Designing a minibinder against a muconolactone Delta-isomerase family protein

The target is a muconolactone Delta-isomerase family protein from Actinomycetes.

Target sequence: MRYIVVSTNTSDATDLLAAEGERATQLVADGVFLTVWPKADMTGAVVLAEAADDEAIRRALDTMPTIAAEAGTYEIIPLLEGASRP

Starting binder: MIEKLKELLELVRKYLAPWMAYYFELGIRSIEKAKSPEERKRREEAVEKQAELYLKMVEKEIEKENQ

The two are predicted to dock like this:
């Protein structure tokens, strides 16, 4: 199942940014993150993700440094298969 | 250290995804902005670990290009 994930920093995450990028890179290598868009206002990111179910994606997101340090939160939006236009 | 990280950042921009370069650059800038020795050390250690990962990925991409 695919998900849109929206993360939002709730406190200063400057010390965590390198580890955040590293962990996100590992999740891309694992096939869990398909792509990452850092938000333009630098308050978090939007992620297109793929996982077996909601529990699996939450387990992956809980490993993100900003989430583990309680410096951010996330919302998951499960997706149906996208429609194409004729 | 910073000079070598900035050289690697240019390779990350060339060979890896733009969002990886974005986080790496912010990490490098955070070292430059550190206001205490403890803050600087934490940021240097984190960025160096990230750099080890990205250097391996860059080397892999260069090998693909040469084949």
């Amino acid at each position: 199942m695919r998900y849109i994930v929206v993360s939002t920093n709730t406190s200063d995450a400057t010390d965590l940014l390198a580890a955040e990028g590293e962990r996100a890179t590992q999740l891309v290598a694992d096939g869990v993150f398909l792509t990452v868009w850092p938000k333009a206002d630098m308050t978090g990111a939007v992620v297109l993700a793929e996982a077996a179910d909601d529990e699996a994606i939450r387990r992956a997101l809980d490993t993100m440094p900003t989430i583990a340090a309680e410096a951010g939160t996330y919302e998951i939006i499960p997706l149906l298969e996208g429609a194409s236009r004729p | 250290m910073i000079e070598k990280l900035k050289e690697l950042l240019e390779l990350v921009r060339k060979y890896l995804a733009p969002w990886m370069a974005y986080y790496f650059e912010l990490g490098i800038r955070s070292i430059e902005k550190a206001k205490s020795p403890e803050e600087r050390k934490r940021r240097e250690e984190a960025v160096e670990k990230q750099a080890e990962l990205y250097l391996k990925m860059v080397e892999k991409e260069i090998e693909k290009e040469n084949q």

All structures and binding effects described here are computed predictions, and none has been measured.

What happens if the starting binder takes Y22R, L26V, E39R and V47L together? Its Y22 rests on target P38 and its L26 on target L17 and M42, while E39 and V47 graze target D15 and A18, respectively.

Prediction: The variant is expected to be a far weaker binder, so the starting design remains the incumbent, our best so far. No reliable bound arrangement emerges. Lost nonpolar packing is a plausible cause, but no single swap can be blamed.

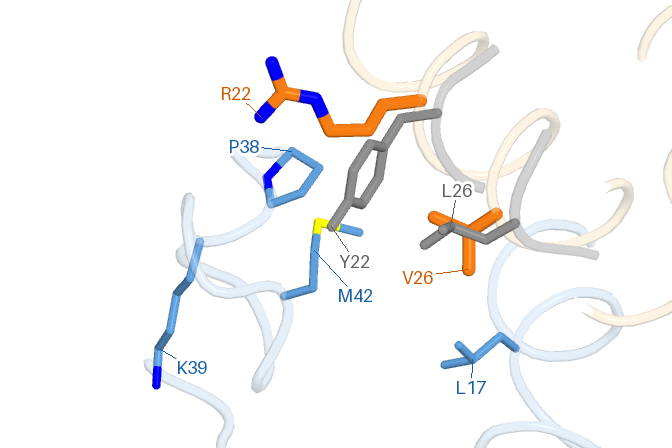
Binder swaps L26V and Y22R near target L17, P38 and M42, with old side chains gray, new ones orange and target residues blue. Throughout, dashed lines are the polar contacts of just the one model drawn; the description keeps to bonds found in a majority of the models.

What about S30A, which removes the hydroxyl from a binder serine that just brushes target T14?

Prediction: The predicted effect is positive, and this variant becomes the incumbent. Alanine touches T14 just as lightly, so the contacts do not explain the gain. Its preference for helices may steady the binder's second helix.

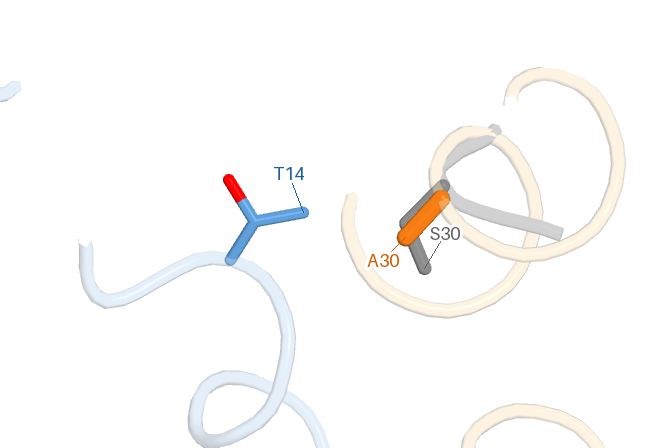
Binder swap S30A beside target T14.

How does the binder respond to Y22E, which replaces the ring lying against target P38 with an acid?

Prediction: Predicted binding is sharply reduced, and the incumbent stays. The complex cannot be modelled with confidence. Aromatic rings stack well on proline, and a charged glutamate is probably a poor substitute.

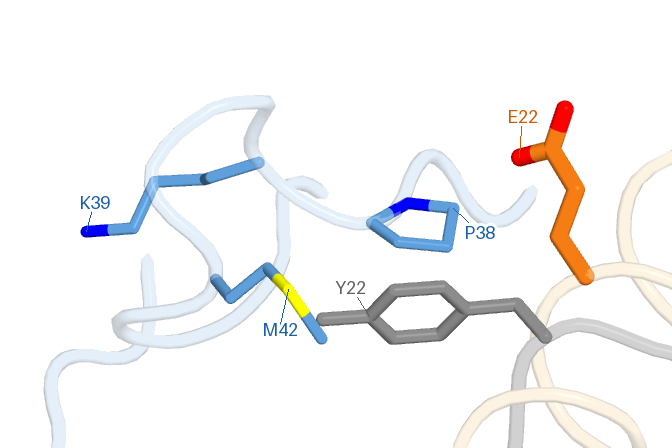
Binder swap Y22E near target P38, K39 and M42.

Suppose binder A30, in light contact with target T14, becomes threonine. What does A30T do?

Prediction: This variant is predicted to bind far more weakly and is dropped. It has no dependable placement on the target. Threonine branches right next to the backbone, which may suit this helical position poorly.

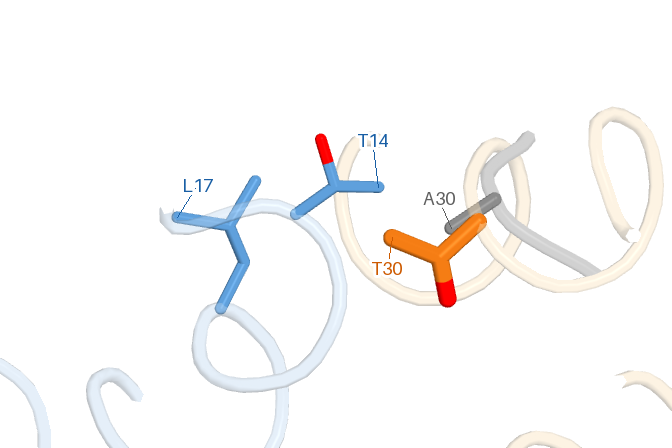
Binder swap A30T near target T14 and L17, with the variant laid onto the earlier design's pose.

What if E7K accompanies Y22E? Binder E7, in the first helix, has no lasting target contact, while Y22 lies on target P38.

Prediction: The predicted effect is strongly negative, and neither swap is kept. Again there is no trustworthy complex. Since Y22E did this alone, losing the ring is the likely cause.

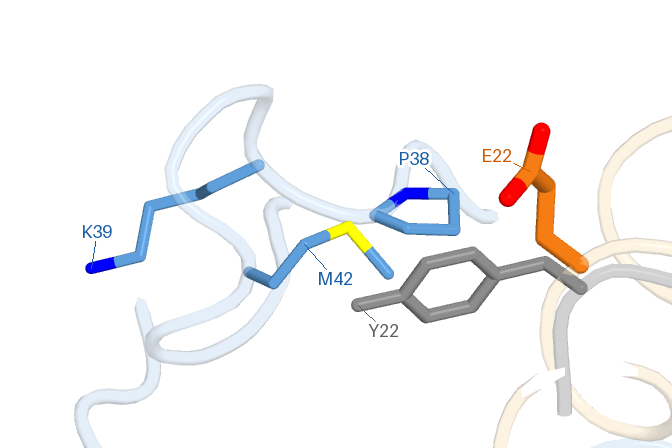
Binder swap Y22E with target P38, K39 and M42.

Where do E10K, L26G, E39Q and Q50L take us? Binder E10 has no steady partner, L26 leans on target L17 and M42, E39 sits near the similarly charged target D15, and Q50 meets target A18.

Prediction: The combination is predicted to boost binding, and all four swaps enter the incumbent. L50 packs against target A18 and E22, Q39 skims D15, G26 scarcely reaches L17, and K10 stays out of contact. Binder Y23 gains packing on target L17, while binder Y54 loses its hydrogen bond to the backbone of target G21. Relieved repulsion and leucine's nonpolar surface may outweigh the losses, though the credit cannot be divided.

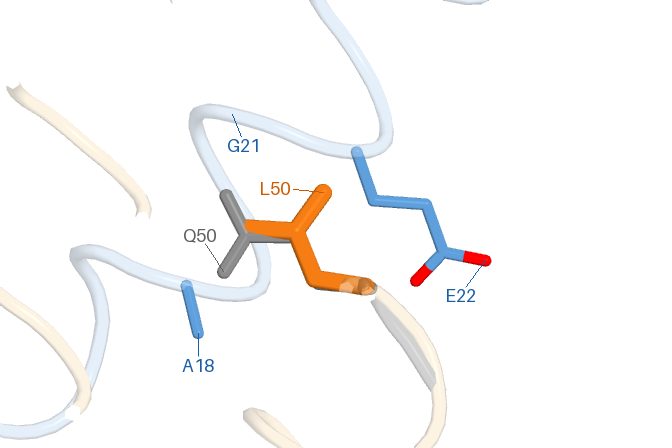
Binder swap Q50L near target A18, G21 and E22.

What would you expect from V47A with L50D? Binder V47 grazes target A18, and L50 covers target A18 and E22.

Prediction: The pair is predicted to diminish binding greatly, so the incumbent holds. A47 still grazes A18. D50 keeps the A18 packing but brings its negative charge close to target E22, making repulsion a likely contributor.

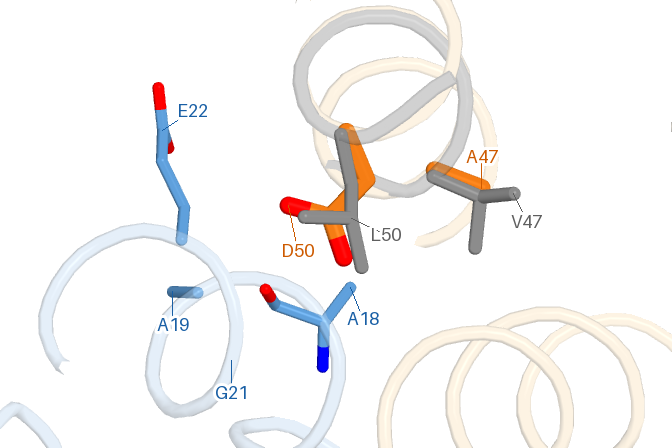
Binder swaps L50D and V47A near target A18, G21 and E22.

And if two side chains grow, through A30L and L53F? In the incumbent, A30 now sits against target T14, and L53 against target T25.

Prediction: The variant is predicted to bind more tightly and takes over as incumbent. The binder shifts, with L30 on target M42 and F53 across target E22 and T25. Binder M20 reaches target T25, and binder Y23 trades target E20 for P38 and a hydrogen bond to the backbone of L17. Binder W19 and Y22 both leave P38. The larger nonpolar groups may favor this new seating, but neither swap is tested alone.

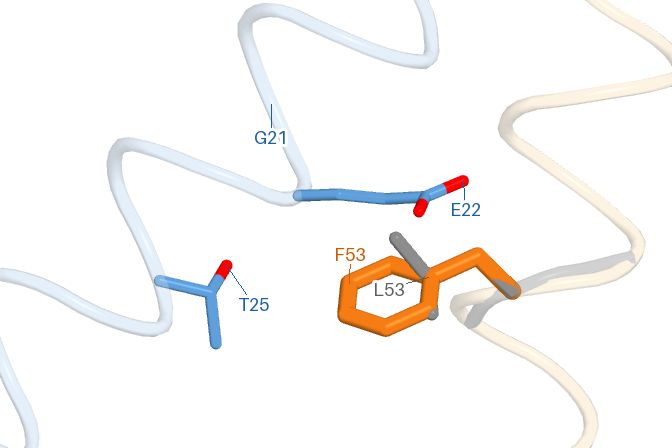
Binder swap L53F near target G21, E22 and T25, with the old binder laid onto the new pose.

What does L50Y do, placing a ring where the binder's leucine meets target A18?

Prediction: A much weaker binder is expected, and leucine stays. No convincing docked structure appears. Tyrosine may be too bulky to fit against this target helix.

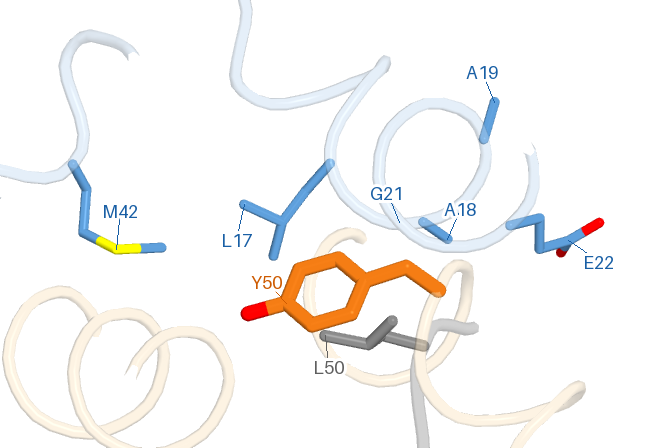
Binder swap L50Y near target A18, G21 and E22, with the variant laid onto the earlier design's pose.

Binder R42 forms salt bridges with target D12 and D15 and rests on T14. How does R42K fare?

Prediction: Predicted binding is essentially unchanged, and the incumbent keeps arginine. Lysine retains the D12 bridge and T14 packing but loses the D15 bridge, suggesting that this second bridge adds little.

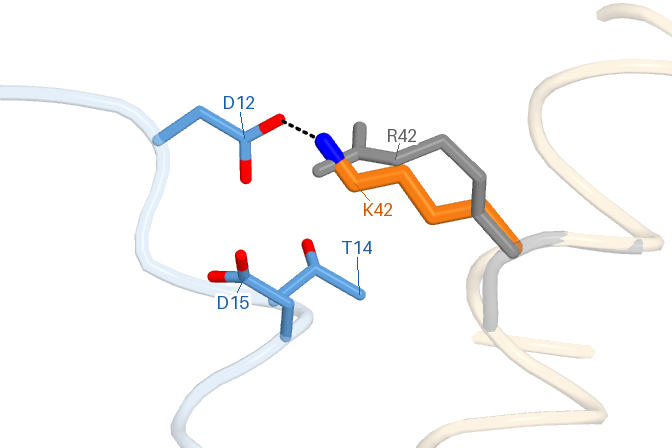
Binder swap R42K near target D12, T14 and D15.

What if R42K comes with G26A, K49A and L50I? Binder R42 engages target D12, T14 and D15, G26 brushes target M42, and target A18 is touched lightly by K49 and more fully by L50.

Prediction: The predicted effect is negative and large, so none is carried forward. The binder's placement becomes uncertain. R42K alone was about neutral, which points to the other swaps or their combination.

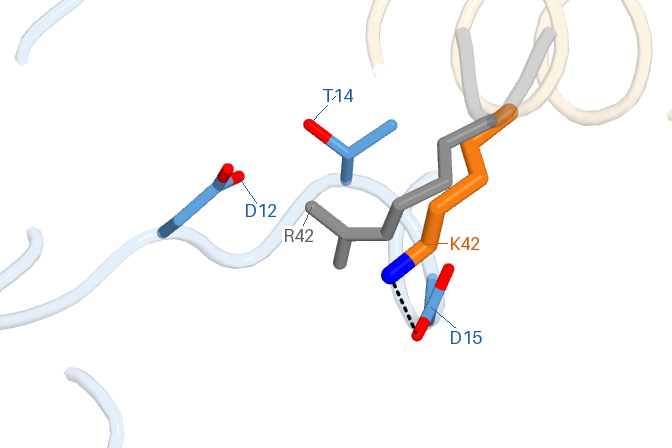
Binder swap R42K with target D12, T14 and D15.

Binder A46, in the third helix, nestles against target T14 and L17. What follows from A46P?

Prediction: The swap is predicted to diminish binding severely and is discarded. No credible complex is found. Proline lacks the backbone hydrogen needed for helical hydrogen bonding, so it probably distorts the helix where it meets the target.

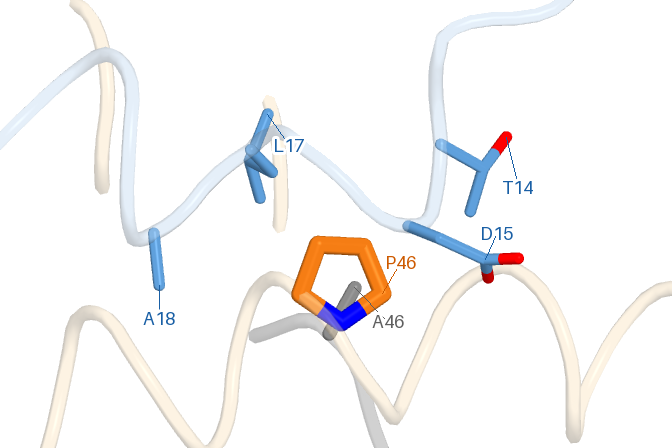
Binder swap A46P near target T14 and L17, with the variant laid onto the earlier design's pose.

Next door, binder E45 makes no persistent target contact. What comes of reversing its charge with E45K?

Prediction: Predicted binding stays about level, and the incumbent stands. Lysine finds no steady partner either, which probably explains the indifference.

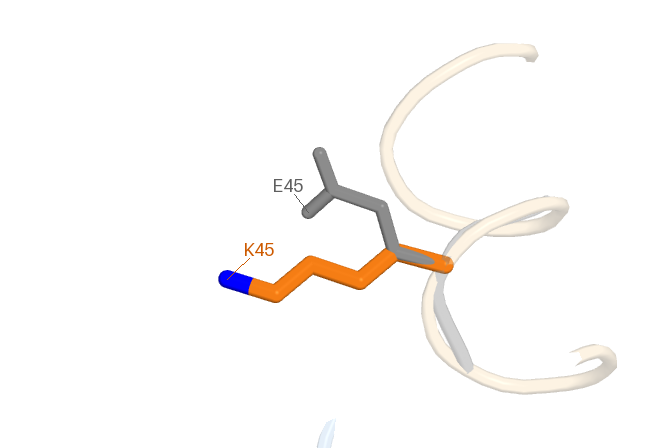
Binder swap E45K, with no target residue close enough to draw.

How about V12I, which enlarges a residue in the binder's first helix that has no regular contact with the target?

Prediction: The predicted effect is roughly neutral, and valine is retained. I12 also stays off the interface. Binder V47 loses its packing on target L17, apparently at little cost.

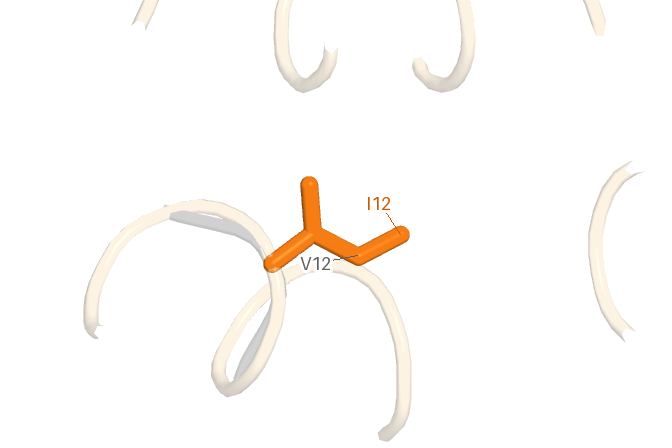
Binder swap V12I, with no target residue within drawing range.

What happens with V47I and L50A, given that binder V47 lies against target L17 and binder L50 against target A18?

Prediction: The variant is predicted to bind much more weakly and is set aside. Its position on the target is unresolved. Alanine may leave a gap over A18, or isoleucine may crowd L17.

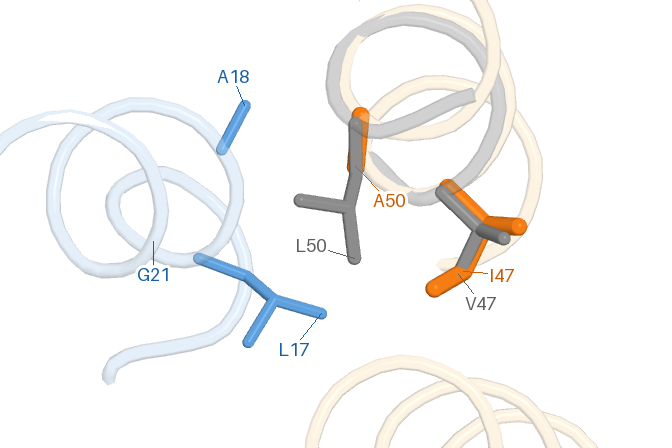
Binder swaps L50A and V47I near target L17, A18 and G21.

Binder L30 contacts target M42, and binder F53 spans target E22 and T25. What do L30Q and F53A bring?

Prediction: Predicted binding is greatly reduced, leaving the incumbent in place. Q30 moves to target L17, and A53 has no stable contact. As the binder shifts, its W19 and Y22 regain target P38, and its M20 leaves target T25. Binder Y23 returns to target E20, losing M42 and the hydrogen bond to L17. This reversal suggests that L30 and F53, singly or together, support the incumbent's seating.

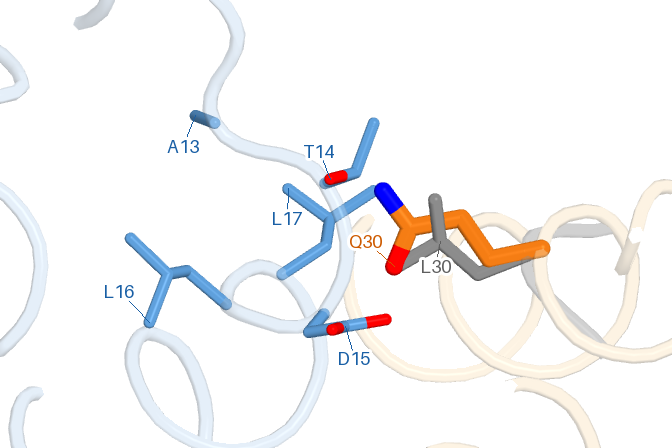
Binder swap L30Q near target T14 and L17, with the old binder laid onto the new pose.

The overall best design carries E10K, L26G, S30L (by way of alanine), E39Q, Q50L and L53F. Its interface is modelled with confidence, and it is expected to be a far stronger binder than the start.

Final binder: MIEKLKELLKLVRKYLAPWMAYYFEGGIRLIEKAKSPEQRKRREEAVEKLAEFYLKMVEKEIEKENQ

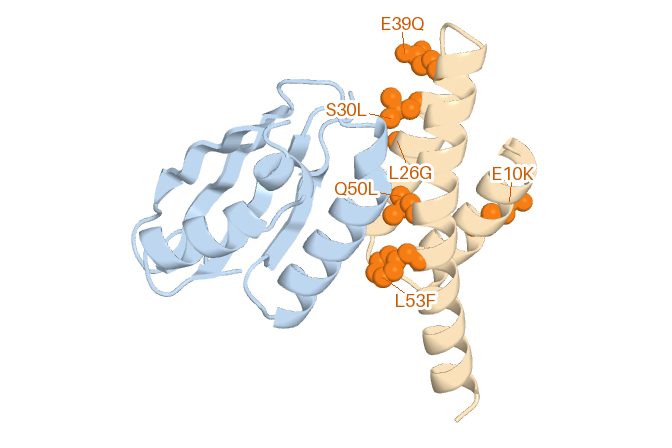
The whole final complex, with the target pale blue, the binder pale orange and side chains that differ from the start as orange spheres.

So what does this target want? The predictions favor a largely nonpolar face built from two binder helices. On the second helix, W19 covers target A24, T25, V28 and V36, while M20 meets target T25 and L30 meets target M42. Binder Y23 lies among target L17, G21, P38 and M42 and hydrogen bonds to the L17 backbone.

On the third helix, they favor small A46 and V47 against target L17, leucine at 50 over target A18, and bulky F53 and M57 on target T25. Binder position 42 offers a positive charge to the target's acidic D12 and D15, with arginine and lysine faring alike.

The predictions disfavor proline at binder position 46, threonine at 30 and tyrosine at 50. Glutamate at 22 also fares badly, at least in the seating where Y22 meets target P38. Combined swaps argue more tentatively against acids facing target D15 or E22, and against stripping nonpolar bulk from binder positions 30, 50 and 53.